Client: A target tyrosine lies in a mixed patch of greasy and charged side chains, with my minibinder's helices gathered around it. The target is an HTH araC/xylS-type domain-containing protein from Paenibacillus.

Target sequence: MFLTPSYLSKLFKTETGKTITDYMIAVRMERAKALLREQQGWKTYEVGEKVGYSDPAYFNKVFKRVVGCTPKEFRERVR

Starting binder: SKLNISRAEARKIVKANAKTMRKEFKSYAKLEARIAKDDDDDDDEDEEELISLIPAKDLAKQKKEFFEIYVNFILYLAAKQ

Folding the sequences together gives this model.
Amino acid sequence: MFLTPSYLSKLFKTETGKTITDYMIAVRMERAKALLREQQGWKTYEVGEKVGYSDPAYFNKVFKRVVGCTPKEFRERVR
Amino acid sequence: SKLNISRAEARKIVKANAKTMRKEFKSYAKLEARIAKDDDDDDDEDEEELISLIPAKDLAKQKKEFFEIYVNFILYLAAKQ
Repeated sequence: MFLTPSYLSKLFKTETGKTITDYMIAVRMERAKALLREQQGWKTYEVGEKVGYSDPAYFNKVFKRVVGCTPKEFRERVR
Repeated sequence: SKLNISRAEARKIVKANAKTMRKEFKSYAKLEARIAKDDDDDDDEDEEELISLIPAKDLAKQKKEFFEIYVNFILYLAAKQ
């Protein structure tokens, strides 16, 4: 069986419509959004840690770039 | 044709390609770090500098998750027959 990572990555995009990179980032951000809605008592950095970001500043930057607003702003809008 | 691949066999395929898998993961980590940096230049091409923006424990977890996507996708392809 010859299933190289580069071939699988190409096929992943064909099958799912997303690169593996976009998929992984999107899944983490959707989990973060769900937690921001459901766990109003958690600090935003705790949401970041739960989804795999131990640096709050880094989490805020990725979230803002992908979602369009900070985690704090997102939570305020979905209250 | 049918492929009967167990999760253990899928992990062996990923492990047998570990060098290439690490290269693919570094490309992912670099792209995520570039998003966080919000840099609009043709970046310094130093992958190690960009990846250093990610804490070591987060990077290890991300690498594991990245590899698991391939494992799960191999299983998906095997079952899709």

Consultant: That is the target's Tyr58, met by binder helix 2 and a loop. Binder helix 4 runs along the target's Leu8, Phe12, Ile20 and Met24. Every structure and outcome here is a computed prediction, with no assay behind it.

Client: Should E24G/L53Y be considered a gain-of-binding variant?

Consultant: No, it is predicted to lose binding. The binder's new Tyr53 rests against target Tyr58 and hydrogen-bonds to target Lys61, but Gly24 gives up glutamate's faint contact with target Pro5, Ser6 and Ser9. Glycine may also loosen helix 2. The starting design remains the current lead.

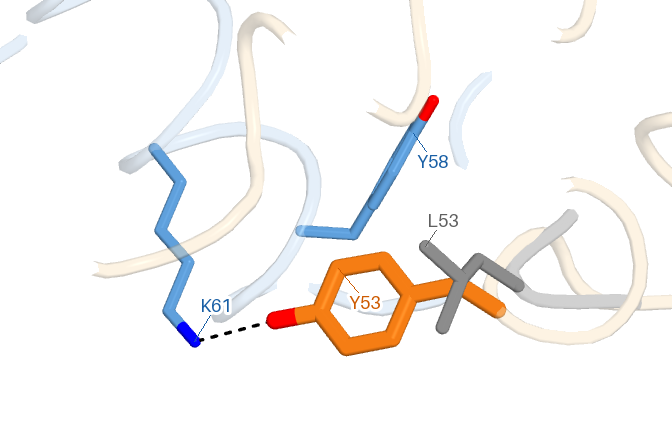
L53Y beside target Tyr58 and Lys61, with the old side chain gray, the new one orange and target residues blue. Only one of the repeated predictions is pictured each time, with dashes for its possible hydrogen bonds; the discussion ignores those that don't recur across predictions.

Client: After K61R/I69F, does the binder bind more or less avidly?

Consultant: More avidly, by the prediction. On helix 4, Arg61 adds hydrogen bonds to the backbone of target Glu49 and Lys50. Phe69 keeps isoleucine's partners, target Phe12, Ile20, Tyr23 and Met24, and its larger ring may fill that hydrophobic patch better. Either could be responsible, and both enter the current lead.

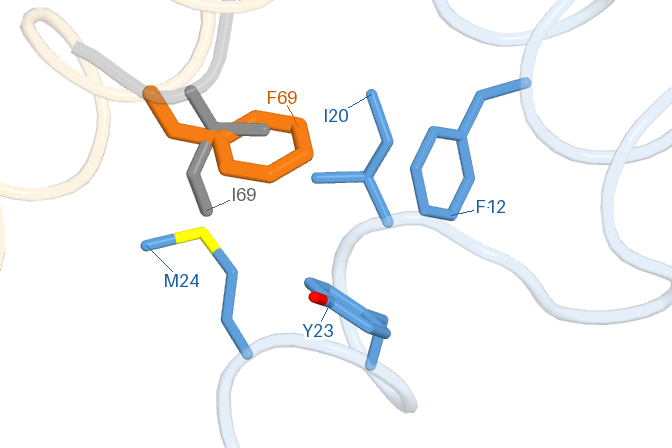
I69F among target Phe12, Ile20, Tyr23 and Met24.

Client: How does L31H/F66I compare with the current lead?

Consultant: It is expected to bind comparably. His31, on helix 2, still touches target Thr21 and adds a hydrogen bond to target Asp22, while Ile66 meets target Met24 as phenylalanine does. The binder's Arg61 loses its backbone hydrogen bonds, so gains and losses may cancel. Neither substitution is kept.

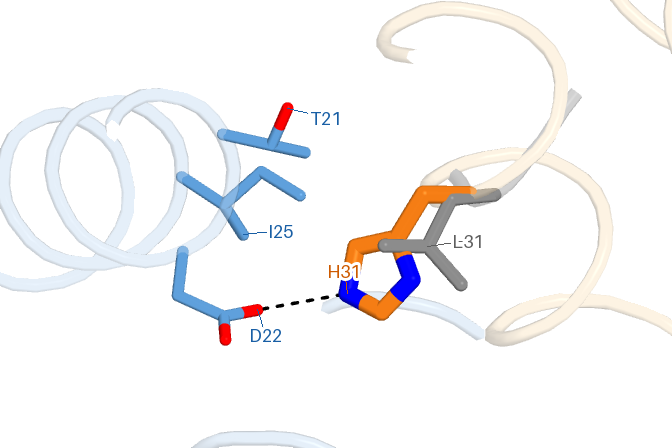
L31H near target Thr21, Asp22 and Ile25.

Client: Does M21S/A36D/F69P make a weaker binder?

Consultant: Yes, far weaker in the prediction, with no reliable bound arrangement to inspect. In the current lead, these binder residues cover target Pro5, Tyr58 and the Phe12 patch, respectively. Proline probably disrupts helix 4, and the other substitutions put polar groups at nonpolar contacts, but their effects cannot be separated.

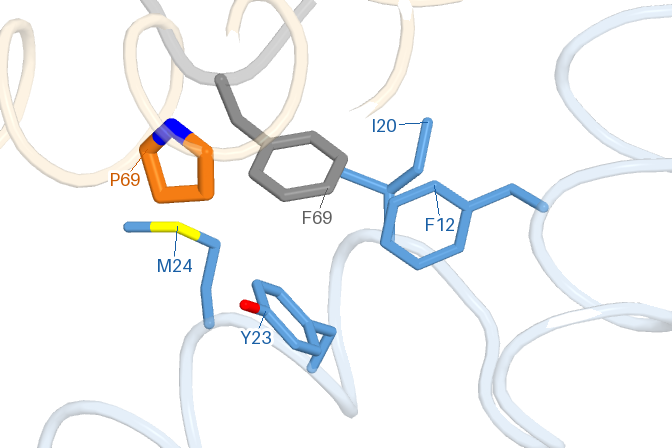
F69P with target Phe12, Ile20, Tyr23 and Met24.

Client: Is I54V/F66L/I74V a gain-of-binding variant?

Consultant: No, predicted binding falls, so it is set aside. Val54, in a binder loop, only grazes target Tyr58, and Val74 on helix 4 keeps target Leu3 but loses Leu8. Leu66 still meets target Met24. Each side chain shrinks, which plausibly leaves the hydrophobic packing looser.

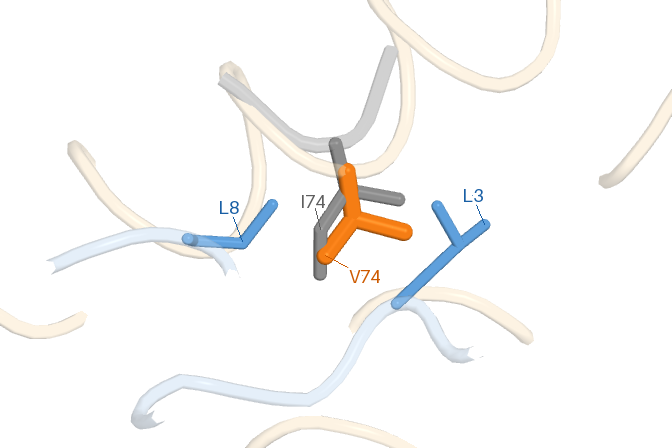
I74V beside target Leu3 and Leu8.

Client: With I13M/F73D/Y76W, is binding more or less avid?

Consultant: Apparently neither; modelled binding looks unchanged, and the current lead stays. Met13 on helix 1 extends from target Leu3 to Thr4 and Pro5. Asp73 abandons phenylalanine's contacts with target Leu8, Leu11 and Phe12, and Trp76 finds no lasting partner. The binder's Leu77 now reaches target Phe12 and Tyr23, perhaps compensating.

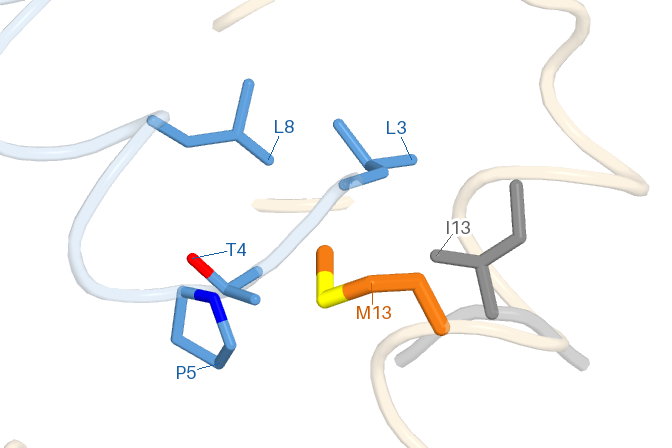
I13M near target Leu3, Thr4, Pro5 and Leu8.

Client: Following E24Q/L31K/L53Q, how does the binder compare?

Consultant: It is predicted to bind better, and becomes the current lead. Where glutamate only brushes the target, the binder's Gln24 settles against target Pro5 and hydrogen-bonds to Ser9. Lys31 retains the contact with target Thr21, and Gln53 makes no persistent one. The neutral amide at 24 is a plausible contributor, though it is not tested alone.

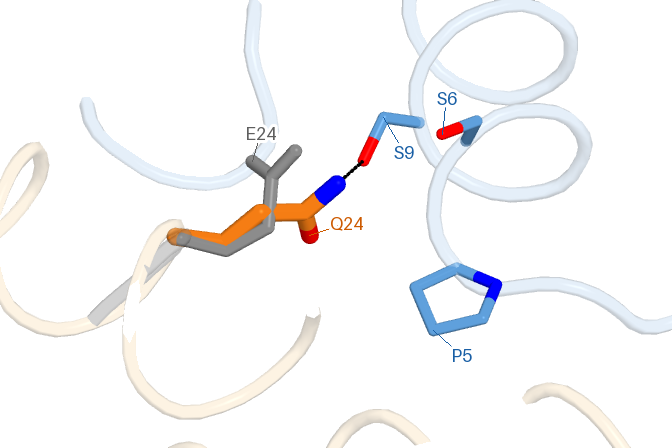
E24Q beside target Pro5, Ser6 and Ser9.

Client: Could you tell me whether K57M/F69R/I74V weakens binding?

Consultant: Yes, the computed loss is large. The binder's Arg69 keeps target Ile20 and Tyr23 but loses Phe12 and Met24, and a charge probably suits that greasy patch poorly. Val74 still touches target Leu8, while Met57 loses a marginal contact with target Ser54. All are dropped.

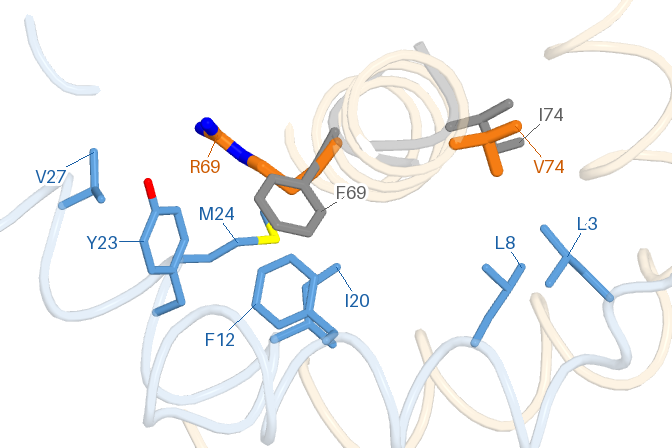
F69R and I74V with target Leu8, Phe12, Ile20, Tyr23 and Met24 among their surroundings.

Client: Should R61N/F73Y count as a gain of binding?

Consultant: No, it is predicted to be neutral and is not adopted. The binder's Asn61 gives up arginine's backbone hydrogen bonds, but also removes a positive charge near target Arg31. Tyr73 keeps target Leu8 and Phe12 and hydrogen-bonds to the latter's backbone. This suggests that binder Arg61 is replaceable, at least alongside Tyr73.

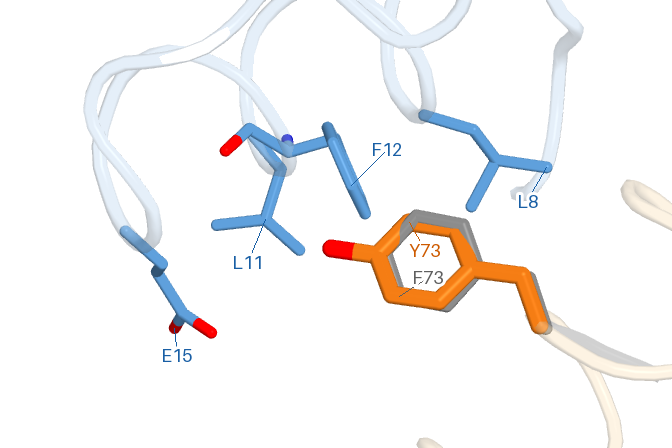
F73Y near target Leu8, Leu11, Phe12 and Glu15.

Client: After E32M/K37Q, does it bind more or less avidly?

Consultant: Less avidly, the prediction suggests, so neither is kept. On helix 2, Glu32 hydrogen-bonds to target Tyr53 and Tyr58. Met32 packs against both and adds target Val62, but retains only a backbone hydrogen bond to Tyr58. Gln37 preserves a backbone bond to target Arg65. The missing carboxylate is the likelier cause, since it can accept bonds from tyrosine hydroxyls.

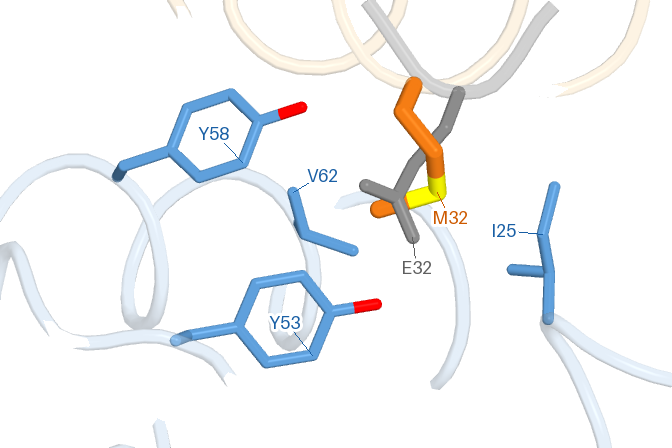
E32M among target Ile25, Tyr53, Tyr58 and Val62.

Client: How does M21K/D58T stand against the current lead?

Consultant: It is expected to bind much worse and is discarded. The binder's Lys21 scarcely reaches target Pro5, which methionine covers. Thr58, on helix 4, keeps aspartate's hydrogen bonding to target Ser54 and adds contact with target Tyr58. Lost nonpolar cover or the altered charges may matter, but the contacts hardly explain so large a drop.

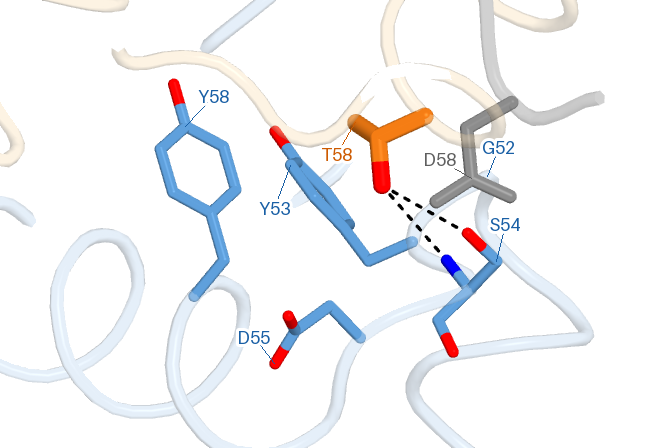
D58T near target Tyr53, Ser54, Asp55 and Tyr58.

Client: Is the N17H/D38G variant a weaker binder?

Consultant: Not weaker; stronger, in fact, as modelled. Both substitutions lie in binder loops. His17 touches target Thr4 as well as asparagine's partner Pro5, perhaps because its ring offers a broader face. Gly38, like aspartate, only skims target Arg65, and binder Asp39 loses its salt bridge there. Both join the current lead, with the credit unresolved.

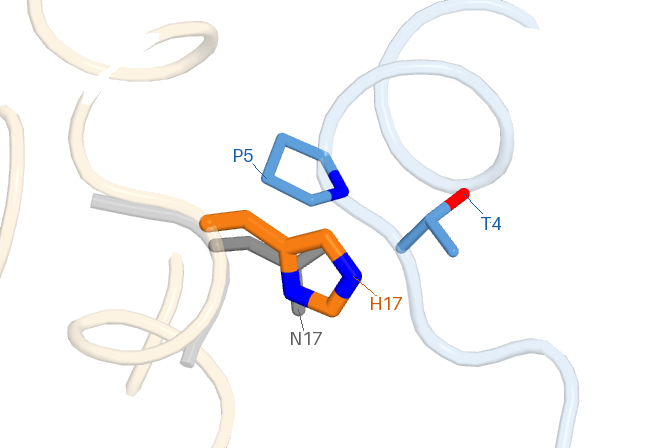
N17H beside target Thr4 and Pro5.

Client: Would you call I35A/E65D a gain-of-binding variant?

Consultant: No, it is predicted to lose a great deal, and the current lead stands. On helix 2, Ile35 lies against target Arg65, which alanine hardly reaches. On helix 4, Asp65 loses glutamate's salt bridge to target Arg28. The charge is the same but the side chain is a carbon shorter, so reach seems to matter.

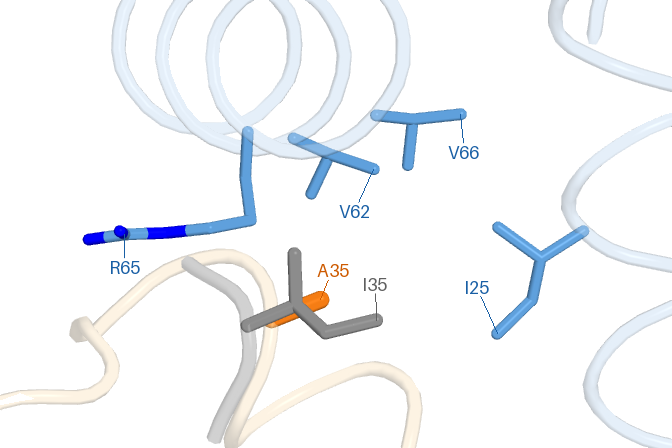
I35A with target Ile25, Val62, Arg65 and Val66.

Client: With I54F/F69M, is the binder more or less avid?

Consultant: Much less avid, according to the prediction, so both are dropped. The binder's Met69 holds target Tyr23 and Met24 but loses Phe12 and Ile20, suggesting that hydrophobicity without the right shape is insufficient. Phe54 still meets target Tyr58, but binder Glu32 loses its hydrogen bond to that ring's hydroxyl, possibly through crowding.

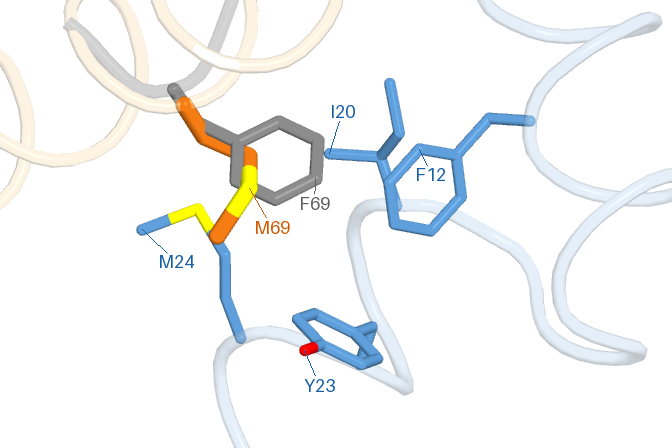
F69M among target Phe12, Ile20, Tyr23 and Met24.

Client: Following E47D/Q62M, how does it compare with the current lead?

Consultant: It is computed to bind better, and takes over as the current lead. On helix 3, neither Glu47 nor Asp47 engages the target consistently. Met62, on helix 4, just grazes target Arg28, as glutamine does. Binder Leu77 gains target Leu3, while binder Tyr28 loses a hydrogen bond to target Arg28. These contacts offer no clear explanation.

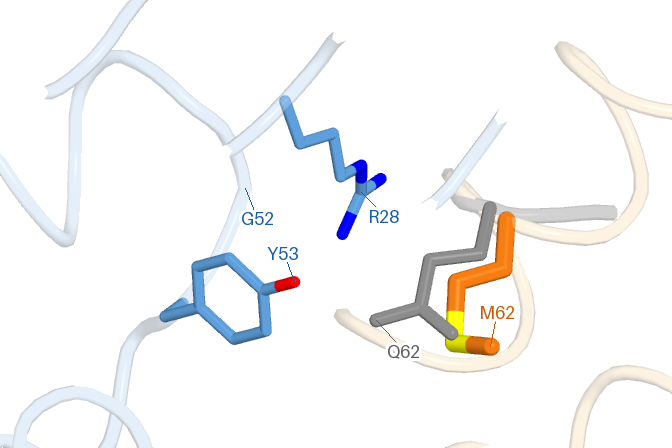
Q62M near target Arg28, Gly52 and Tyr53.

Client: I wonder whether E32Y/M62F makes it a weaker binder.

Consultant: Yes, predicted binding is far weaker. The binder's Tyr32 touches only target Tyr53, giving up both tyrosine hydrogen bonds and the packing against target Ile25, Tyr58 and Val62. Phe62 gains contact with target Met24 and Arg28, evidently without making up the difference. As with Met32, losing the carboxylate is a likely factor, and the added bulk may worsen the fit.

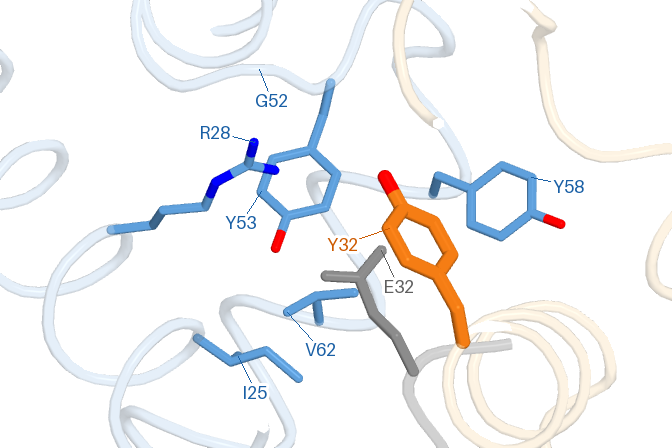
E32Y with target Ile25, Tyr53, Tyr58 and Val62 among its neighbors.

Client: Which design is best overall?

Consultant: The one carrying N17H/E24Q/L31K/D38G/E47D/L53Q/K61R/Q62M/I69F. It is predicted to bind far better than the starting design, with a confidently modelled interface.

Final binder: SKLNISRAEARKIVKAHAKTMRKQFKSYAKKEARIAKGDDDDDDEDDEELISQIPAKDLARMKKEFFEFYVNFILYLAAKQ

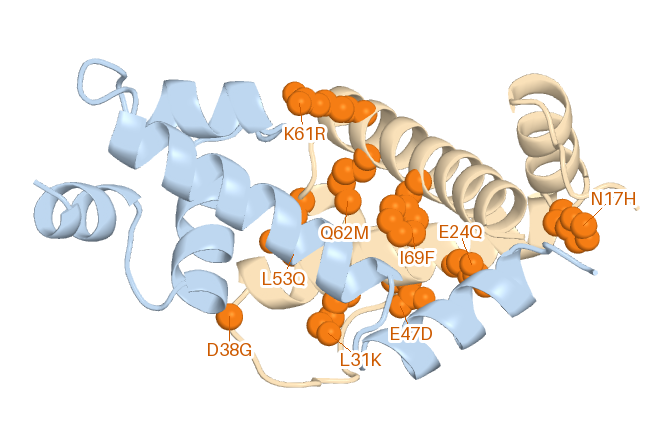
The final complex, with the target pale blue, the binder pale orange and side chains that differ from the start as orange spheres.

Client: What does this target want from a binder?

Consultant: The predictions favor hydrophobic cover along helix 4, with binder Phe69 spanning target Phe12, Ile20, Tyr23 and Met24, and binder Tyr70 and Ile74 against target Leu8. They also favor full-sized nonpolar side chains at binder Met21, Ile35 and Ile54, facing target Pro5, Arg65 and Tyr58.

The favored polar partners are binder Glu32 for target Tyr53 and Tyr58, Glu65 for target Arg28, Asp58 for target Ser54, and Gln24 for target Ser9. Binder positions 31, 61, 66 and 73 appear more tolerant.

The predictions argue against proline, arginine or methionine at binder position 69, against replacing the carboxylate at 32, and against shortening side chains that only just reach their partners. Because substitutions come in groups, each of these preferences is an inference, and extra contacts alone do not ensure better predicted binding.